# Designing a minibinder against FMN-binding protein

This site on FMN-binding protein poses a mixed chemical problem. Tryptophan rings lie among charged side chains and beside a glycine-containing loop that offers mostly backbone. A binder has to cover nonpolar surface while accommodating the polar groups around it, and the candidate here is a helical minibinder of 70 residues.

Target sequence: MLPGTFFEVLKNEGVVAIATQGEDGPHLVNTWNSYLKVLDGNRIVVPVGGMHKTEANVARDERVLMTLGSRKVAGRNGPGTGFLIRGSAAFRTDGPEFEAIARFKWARAALVITVVSAEQTL

Starting binder sequence: MTEDEKKIEKLLKEFESMSLDSVTEKLAEMRKNARSPDEAEFVAKLTEAYAAKNGVDLKELWDRIFEQID

In silico complex, binder last:
Amino acid sequence: MLPGTFFEVLKNEGVVAIATQGEDGPHLVNTWNSYLKVLDGNRIVVPVGGMHKTEANVARDERVLMTLGSRKVAGRNGPGTGFLIRGSAAFRTDGPEFEAIARFKWARAALVITVVSAEQTL
Amino acid sequence: MTEDEKKIEKLLKEFESMSLDSVTEKLAEMRKNARSPDEAEFVAKLTEAYAAKNGVDLKELWDRIFEQID
């Protein structure tokens, strides 16, 4: 599901943005490329410390957008590429998705994004 | 002793004169202002060391810290 270029982006540190839909409008949080763990090629797992508003939004509407990139990975027209990920999100506090990010001792949960689509943006 | 361990030891000594609430606020500030995964990891190590030294439940401390960041 996720293309090889996506994994090349993950080899480089960068900022990840995650957007959820709240009743009061969109809510955006950030994490790092290096924090992401991909399971089975189609689930992106994120360690969660806070993200309480994100969690509340996901409970009401599981749709999520994620963006990330790297200047170090070649894009279509030169150095730098990134992705827009559309997914369905859930929070887990145990099980294999949580164990995938258990090395982060501050994590209270795992945010699991099942990828619906991945669009290369550069 | 590593440079990080020396820094942590110094901060823990400074924290001895501070209330749990004040330390929690300081740790939350440090975590919020971390500019990299490495800086966030330093704050995590410091938080763990403080909790261990002072008999504070680490999970509860992290919950309080992240409440102040959110």
């Amino acid at each position: 599901m996720l293309p090889g270029t996506f994994f090349e982006v993950l080899k480089n540190e960068g900022v990840v943005a995650i957007a959820t839909q709240g009743e009061d409008g969109p809510h955006l949080v950030n994490t790092w490329n290096s924090y992401l763990k991909v399971l089975d090629g189609n689930r992106i797992v994120v360690p969660v410390g806070g993200m309480h508003k994100t969690e509340a939004n996901v409970a009401r509407d599981e749709r999520v957008l994620m963006t990330l990139g790297s200047r170090k990975v070649a894009g279509r027209n030169g150095p730098g590429t990134g992705f827009l990920i559309r997914g369905s999100a859930a929070f887990r506090t145990d099980g294999p998705e949580f164990e995938a990010i258990a090395r982060f001792k501050w994590a209270r949960a795992a945010l699991v994004i099942t990828v619906v689509s991945a669009e290369q943006t550069l | 002793m590593t440079e990080d361990e020396k820094k942590i030891e110094k901060l823990l000594k400074e924290f001895e004169s501070m209330s749990l609430d004040s330390v929690t606020e300081k740790l939350a500030e440090m975590r919020k202002n971390a500019r990299s995964p490495d800086e966030a990891e330093f704050v995590a190590k410091l938080t763990e060391a403080y909790a261990a030294k002072n008999g504070v439940d680490l999970k509860e401390l992290w919950d309080r810290i992240f409440e102040q960041i959110d």

All structures and binding changes described here are a computational model's predictions, not experimental observations. Each step makes replacements in the binder and is judged against the best design so far.

## 1. Proline 37 to leucine and tryptophan 62 to aspartate

Predicted affinity falls sharply with this pair. In the starting binder, Pro37 in helix 3 rests against the target's Glu13 and Trp32, and Trp62 in helix 4 against the target's Trp106. The variant has no reliable placement. Losing proline's compact ring or putting a charge beside an indole could each be responsible.

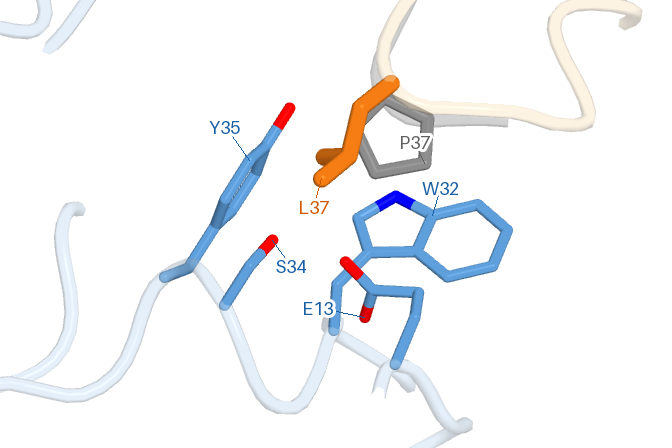
Proline 37 to leucine, overlaid on the earlier pose, with the old side chain gray, the new one orange, and target Glu13, Trp32, Ser34 and Tyr35 blue. Throughout, dashed lines are the polar contacts of just the one model drawn; only those that persist from model to model count as bonds in the text.

## 2. Arginine 35 to methionine

This replacement is predicted to be neutral and is not kept. Either side chain at this loop position only grazes the target's Trp32, so arginine's charge seems to contribute little.

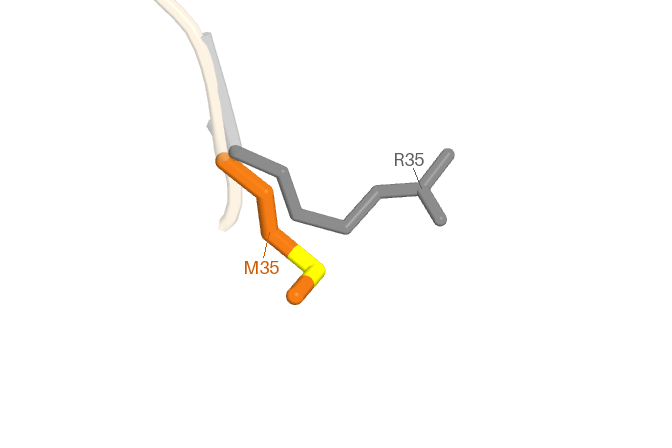
Arginine 35 to methionine, with no target residue near enough to draw.

## 3. Arginine 35 to glutamine, phenylalanine 66 to tyrosine and aspartate 70 to leucine

The variant is much less likely to bind, by the model. Beforehand, binder Arg35 skims target Trp32, and Phe66 in helix 4 lies against target Gly49, Gly50 and Trp106. The binder's terminal Asp70 touches Gly50 and hydrogen-bonds to the backbone of target Met51. A leucine side chain cannot form that bond, but with no dependable pose and three changes, the blame cannot be assigned.

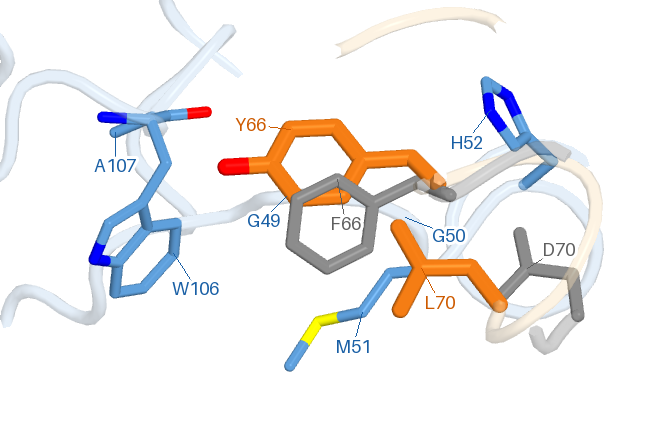
Phenylalanine 66 to tyrosine and aspartate 70 to leucine, overlaid on the earlier pose near target Gly49, Gly50, Met51 and Trp106.

## 4. Phenylalanine 66 to aspartate

Computed binding goes down steeply, and the model cannot settle on a complex. The phenyl ring spans the target's Gly49, Gly50 and Trp106. A short carboxylate probably leaves that surface uncovered and is costly to remove from water.

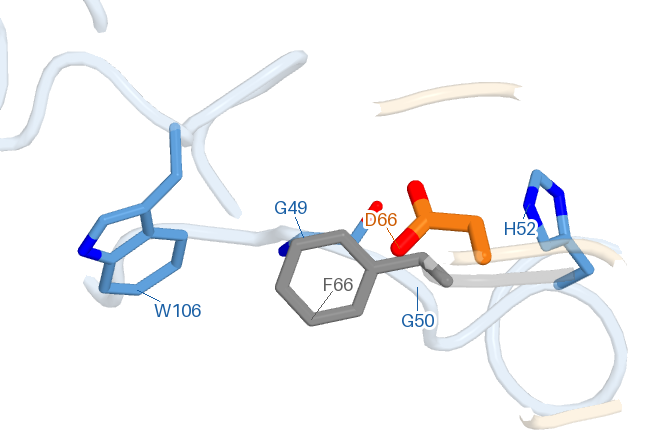
Phenylalanine 66 to aspartate, overlaid on the earlier pose near target Gly49, Gly50, His52 and Trp106.

## 5. Serine 36 to isoleucine and proline 37 to valine

Together these are predicted to be strongly deleterious. Binder Ser36 originally brushes target Trp32 while Pro37 sits against it, and the variant's placement is uncertain. Adjacent branched side chains may distort the turn into helix 3, though their effects are not separated.

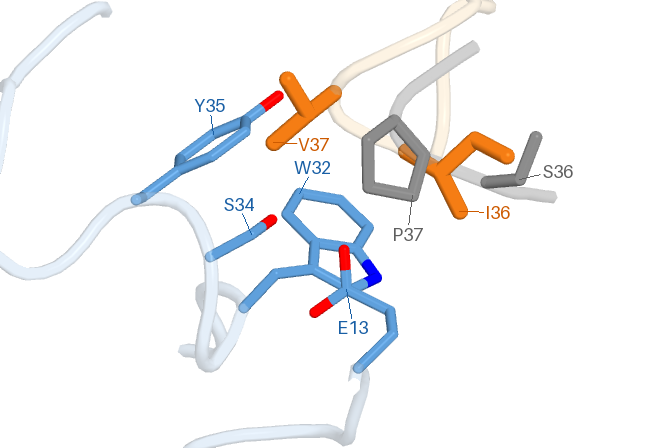
Serine 36 to isoleucine and proline 37 to valine, with target Glu13, Trp32, Ser34 and Tyr35.

## 6. Phenylalanine 66 to tyrosine

Predicted affinity decreases greatly, leaving no trustworthy pose. Tyrosine adds only a hydroxyl, which suggests that the space by target Gly49, Gly50 and Trp106 lacks either room or a partner for it. This replacement alone could account for step 3, although the others made there may also do harm.

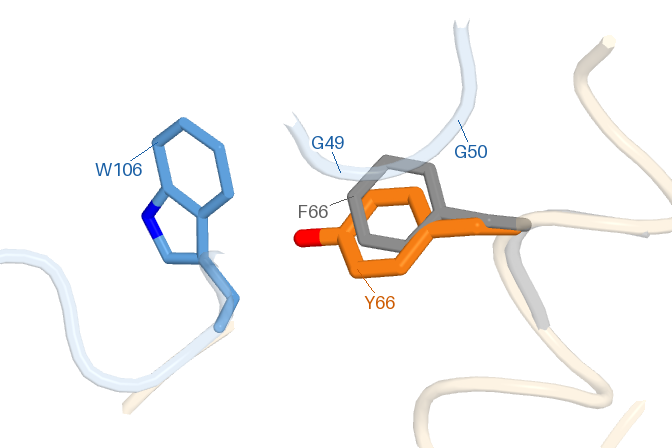
Phenylalanine 66 to tyrosine, overlaid on the earlier pose near target Gly49, Gly50 and Trp106.

## 7. Arginine 35 to methionine and tryptophan 62 to phenylalanine

Predicted affinity rises, and both replacements are carried forward. Binder Phe62 keeps tryptophan's contact with target Trp106 and also meets target Lys105, while Met35 still only grazes target Trp32. Since methionine alone is neutral in step 2, phenylalanine is the likelier cause. Its smaller ring may fit better against the indole and lysine's hydrocarbon chain.

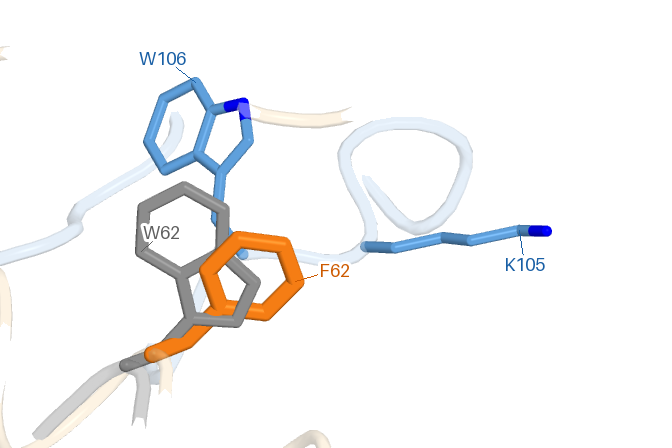
Tryptophan 62 to phenylalanine, with target Lys105 and Trp106.

## 8. Phenylalanine 66 to leucine

By the model, this variant is far less likely to bind. The ring's contacts with target Gly49, Gly50 and Trp106 give way to an unresolved pose. Leucine is nonpolar, so hydrophobicity alone appears insufficient. Taken with aspartate and tyrosine, it points to a need for a flat ring without a polar tip.

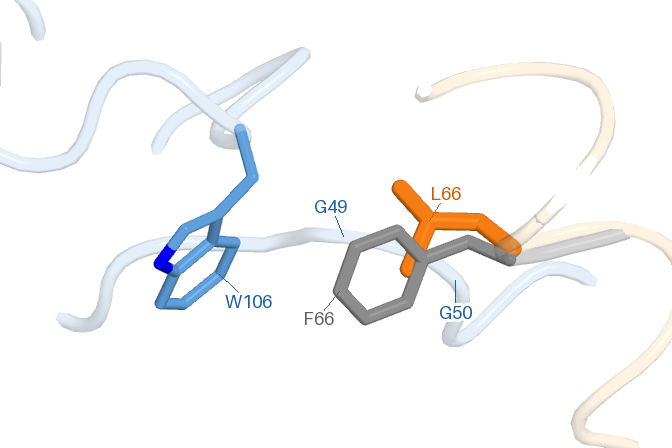
Phenylalanine 66 to leucine, overlaid on the earlier pose near target Gly49, Gly50 and Trp106.

## 9. Alanine 44 to aspartate

Computed binding goes up, making this the best design so far. Ala44 in the binder's helix 3 scarcely reaches target Trp106, whereas aspartate lies against it and forms a hydrogen bond, plausibly with the indole NH. That gain apparently outweighs losses elsewhere: binder Phe66 leaves target Gly50, and binder Asp70 loses packing and a hydrogen bond with target His52.

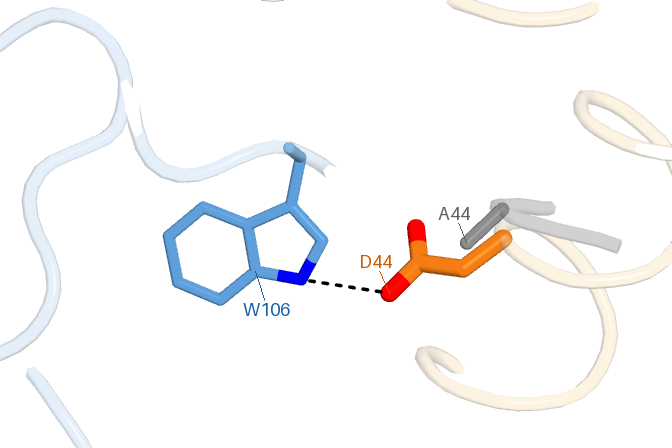
Alanine 44 to aspartate, with target Trp106.

## 10. Serine 36 to methionine

Predicted affinity decreases, so serine stays. Methionine retains the loop's faint contact with target Trp32 and also brushes target Glu13, while binder Ala40 gains packing against Trp32. These added contacts do not explain the decline, and the loop may simply prefer a small polar residue.

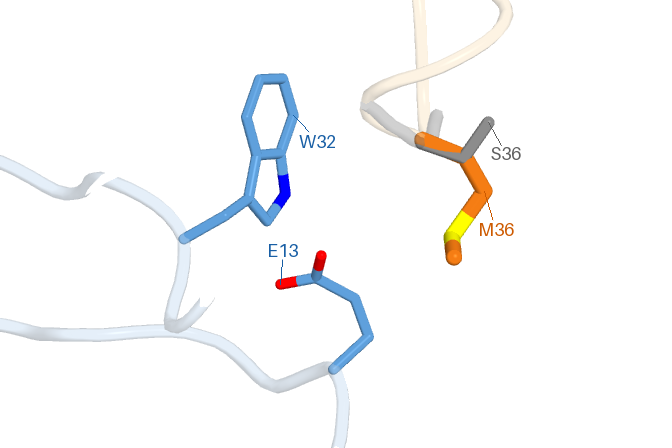
Serine 36 to methionine, with target Glu13 and Trp32.

## 11. Arginine 31 to methionine and methionine 35 to alanine

The pair is predicted to be highly deleterious. Arg31 in the binder's helix 2 lightly touches target Tyr35 and Trp106, but Met31 makes no lasting contact. Binder Ala35 grazes target Trp32 as methionine does. Binder Asp44 also stops packing against Trp106, so the damage may be indirect, perhaps because arginine helps position that aspartate. Neither replacement is tested alone.

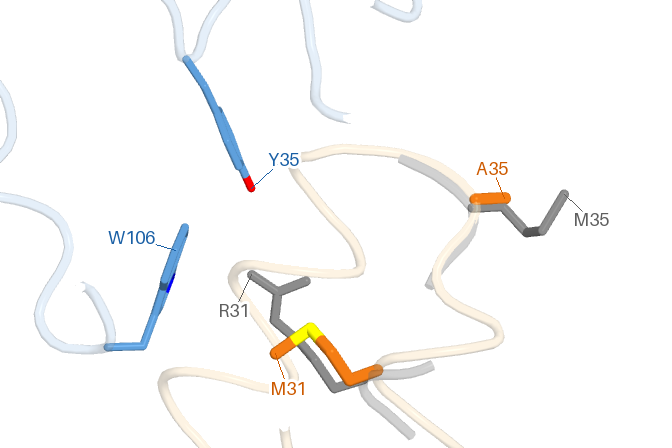
Arginine 31 to methionine and methionine 35 to alanine, with target Tyr35 and Trp106.

## 12. Valine 23 to alanine

Computed binding is essentially unchanged, and valine is retained. Neither side chain at this helix 2 position makes sustained contact with the target, which fits the neutral result.

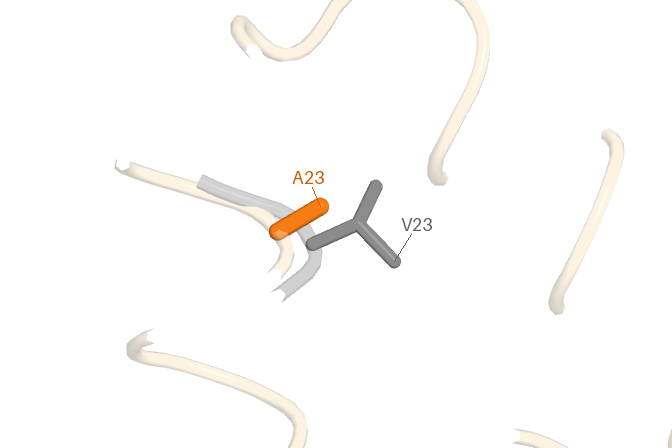
Valine 23 to alanine, with no target residue close enough to show.

## 13. Serine 36 to isoleucine and glutamate 48 to lysine

Predicted affinity falls a long way, and no convincing complex emerges. In the best design so far, Glu48 in helix 3 lies along target Lys105 and forms a salt bridge with it. Lysine would turn that attraction into repulsion. However, isoleucine also replaces the small serine beside target Trp32, so charge reversal may be only part of the cause.

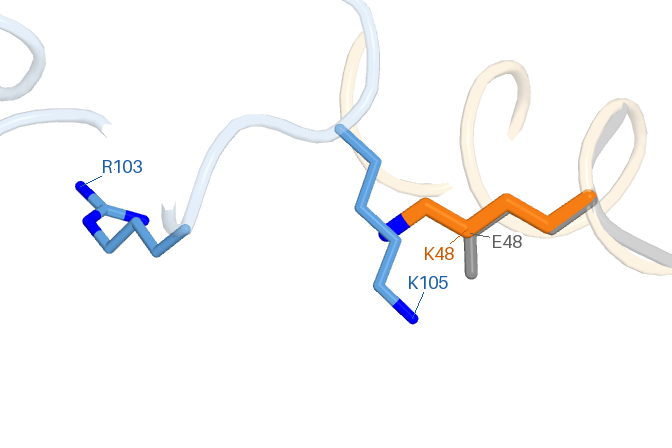
Glutamate 48 to lysine, overlaid on the earlier pose near target Arg103 and Lys105.

## 14. Arginine 31 to serine, glutamate 48 to methionine and aspartate 70 to glutamate

The model finds this variant much less likely to bind and cannot place it reliably. Serine lacks arginine's reach toward target Tyr35 and Trp106, and methionine cannot form the salt bridge with target Lys105. Glutamate keeps aspartate's charge, but its extra length may misalign the bond to the target's Met51 backbone. Any of these could contribute.

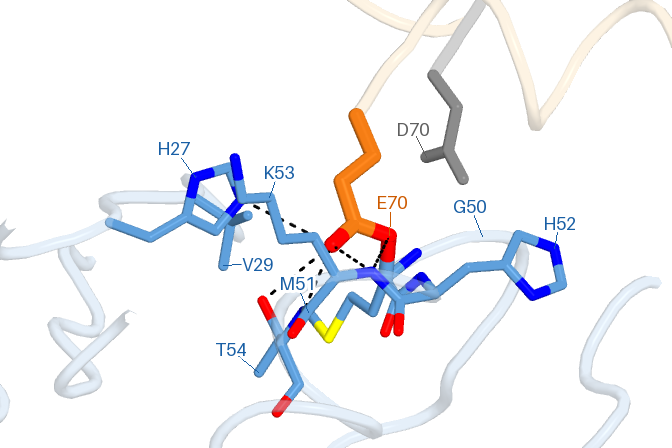
Aspartate 70 to glutamate, with target residues including Gly50, Met51, His52 and Lys53.

## 15. Glutamate 48 to methionine and phenylalanine 62 to tryptophan

Computed binding goes down markedly. Binder Met48 still rests on target Lys105, but the salt bridge is gone. Binder Trp62 touches target Lys105 and Trp106, as phenylalanine does. The missing charge pair is a plausible cause, although undoing the ring replacement from step 7 may add to the loss.

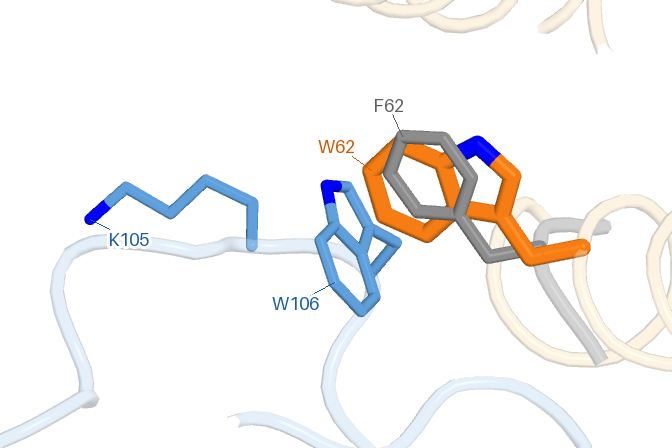
Phenylalanine 62 to tryptophan, with target Lys105 and Trp106.

## 16. Phenylalanine 15 to leucine, lysine 26 to arginine and glutamate 67 to aspartate

Predicted affinity increases, and all three replacements are kept. Binder positions 15 and 26, in helices 1 and 2, have no persistent target contact before or after. Glu67 in helix 4 has none either, but Asp67 hydrogen-bonds to target His52. The shorter side chain may hold its carboxylate in a better position, though effects of the other two on the fold cannot be excluded.

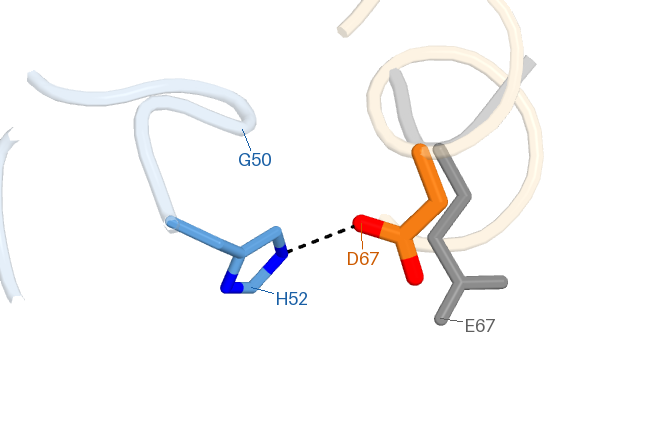
Glutamate 67 to aspartate, with target Gly50 and His52.

## 17. Arginine 31 to isoleucine, serine 36 to isoleucine and phenylalanine 62 to isoleucine

This combination is predicted to be severely deleterious, with no credible bound arrangement. It removes the binder ring that meets target Lys105 and Trp106, along with the arginine near target Tyr35 and the serine near target Trp32. Isoleucine probably mimics a flat ring poorly, but its share of the loss is unknown.

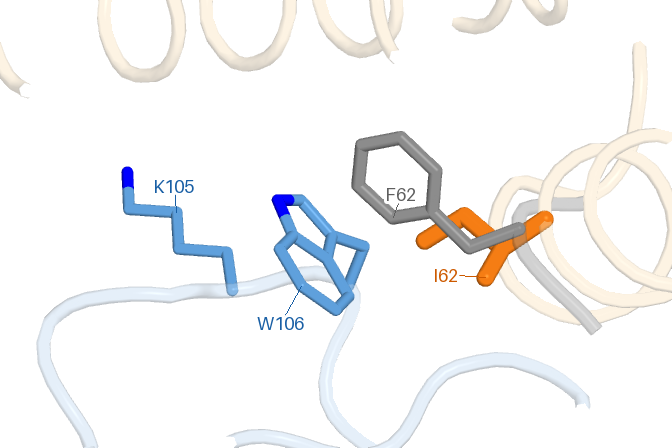
Phenylalanine 62 to isoleucine, with target Lys105 and Trp106.

## 18. Proline 37 to isoleucine

Predicted affinity falls steeply. Isoleucine keeps proline's contacts with target Glu13 and Trp32 and adds target Tyr35, so lost contact is not the explanation. Proline's constrained backbone may instead help shape the start of helix 3.

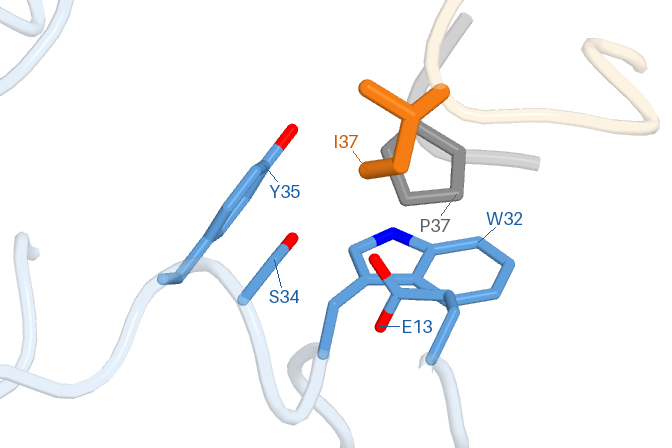
Proline 37 to isoleucine, with target Glu13, Trp32, Ser34 and Tyr35.

## 19. Proline 37 to isoleucine and alanine 40 to isoleucine

Computed binding goes down heavily. Binder Pro37 meets target Glu13 and Trp32, and Ala40, a helical turn away, just reaches target Tyr35, but the variant has no well-defined pose. Replacing proline already carries a large penalty in step 18, and extra bulk at position 40 does not rescue it.

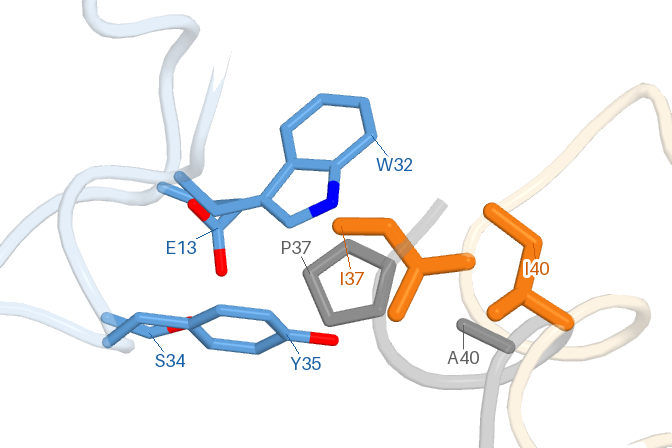
Proline 37 to isoleucine and alanine 40 to isoleucine, with target Glu13, Trp32, Ser34 and Tyr35.

## What this target wants from a binder

The best design overall comes from step 16 and includes the replacements from steps 7 and 9. Its predicted affinity is far above that of the start, and its interface is modelled with confidence.

Final binder sequence: MTEDEKKIEKLLKELESMSLDSVTERLAEMRKNAMSPDEAEFVDKLTEAYAAKNGVDLKELFDRIFDQID

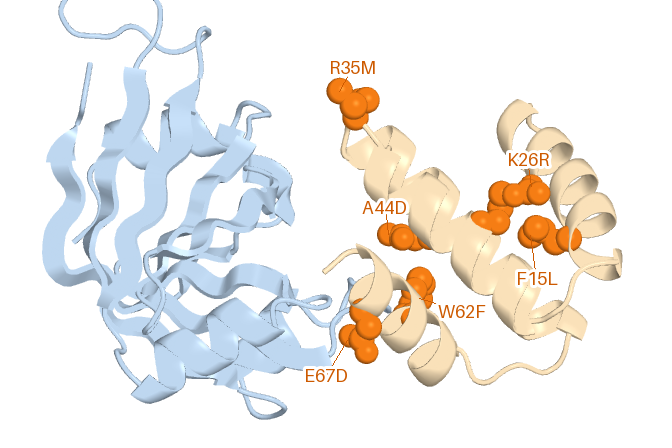
The final complex, with the target pale blue, the binder pale orange and side chains that differ from the start as orange spheres.

The predictions favor phenylalanine at binder positions 62 and 66, both against target Trp106, with the former also meeting Lys105 and the latter Gly49. They also favor proline at position 37, against target Glu13 and Trp32. Around these, they favor well-placed acidic side chains on the binder: Asp44 bonding to target Trp106, Glu48 pairing with Lys105, Asp67 reaching His52, and Asp70 engaging the backbone at Met51 and His52. Of these acids, only Asp44 is supported by a single replacement.

The model disfavors aspartate, tyrosine or leucine at binder position 66, and bulky aliphatic or sulfur-bearing residues at 36 or aliphatic ones at 37. Variants that replace Arg31, Glu48 or Asp70 also fare poorly, though always alongside other changes. Added contact alone does not raise predicted affinity here, and shape and polar pairing appear to matter more.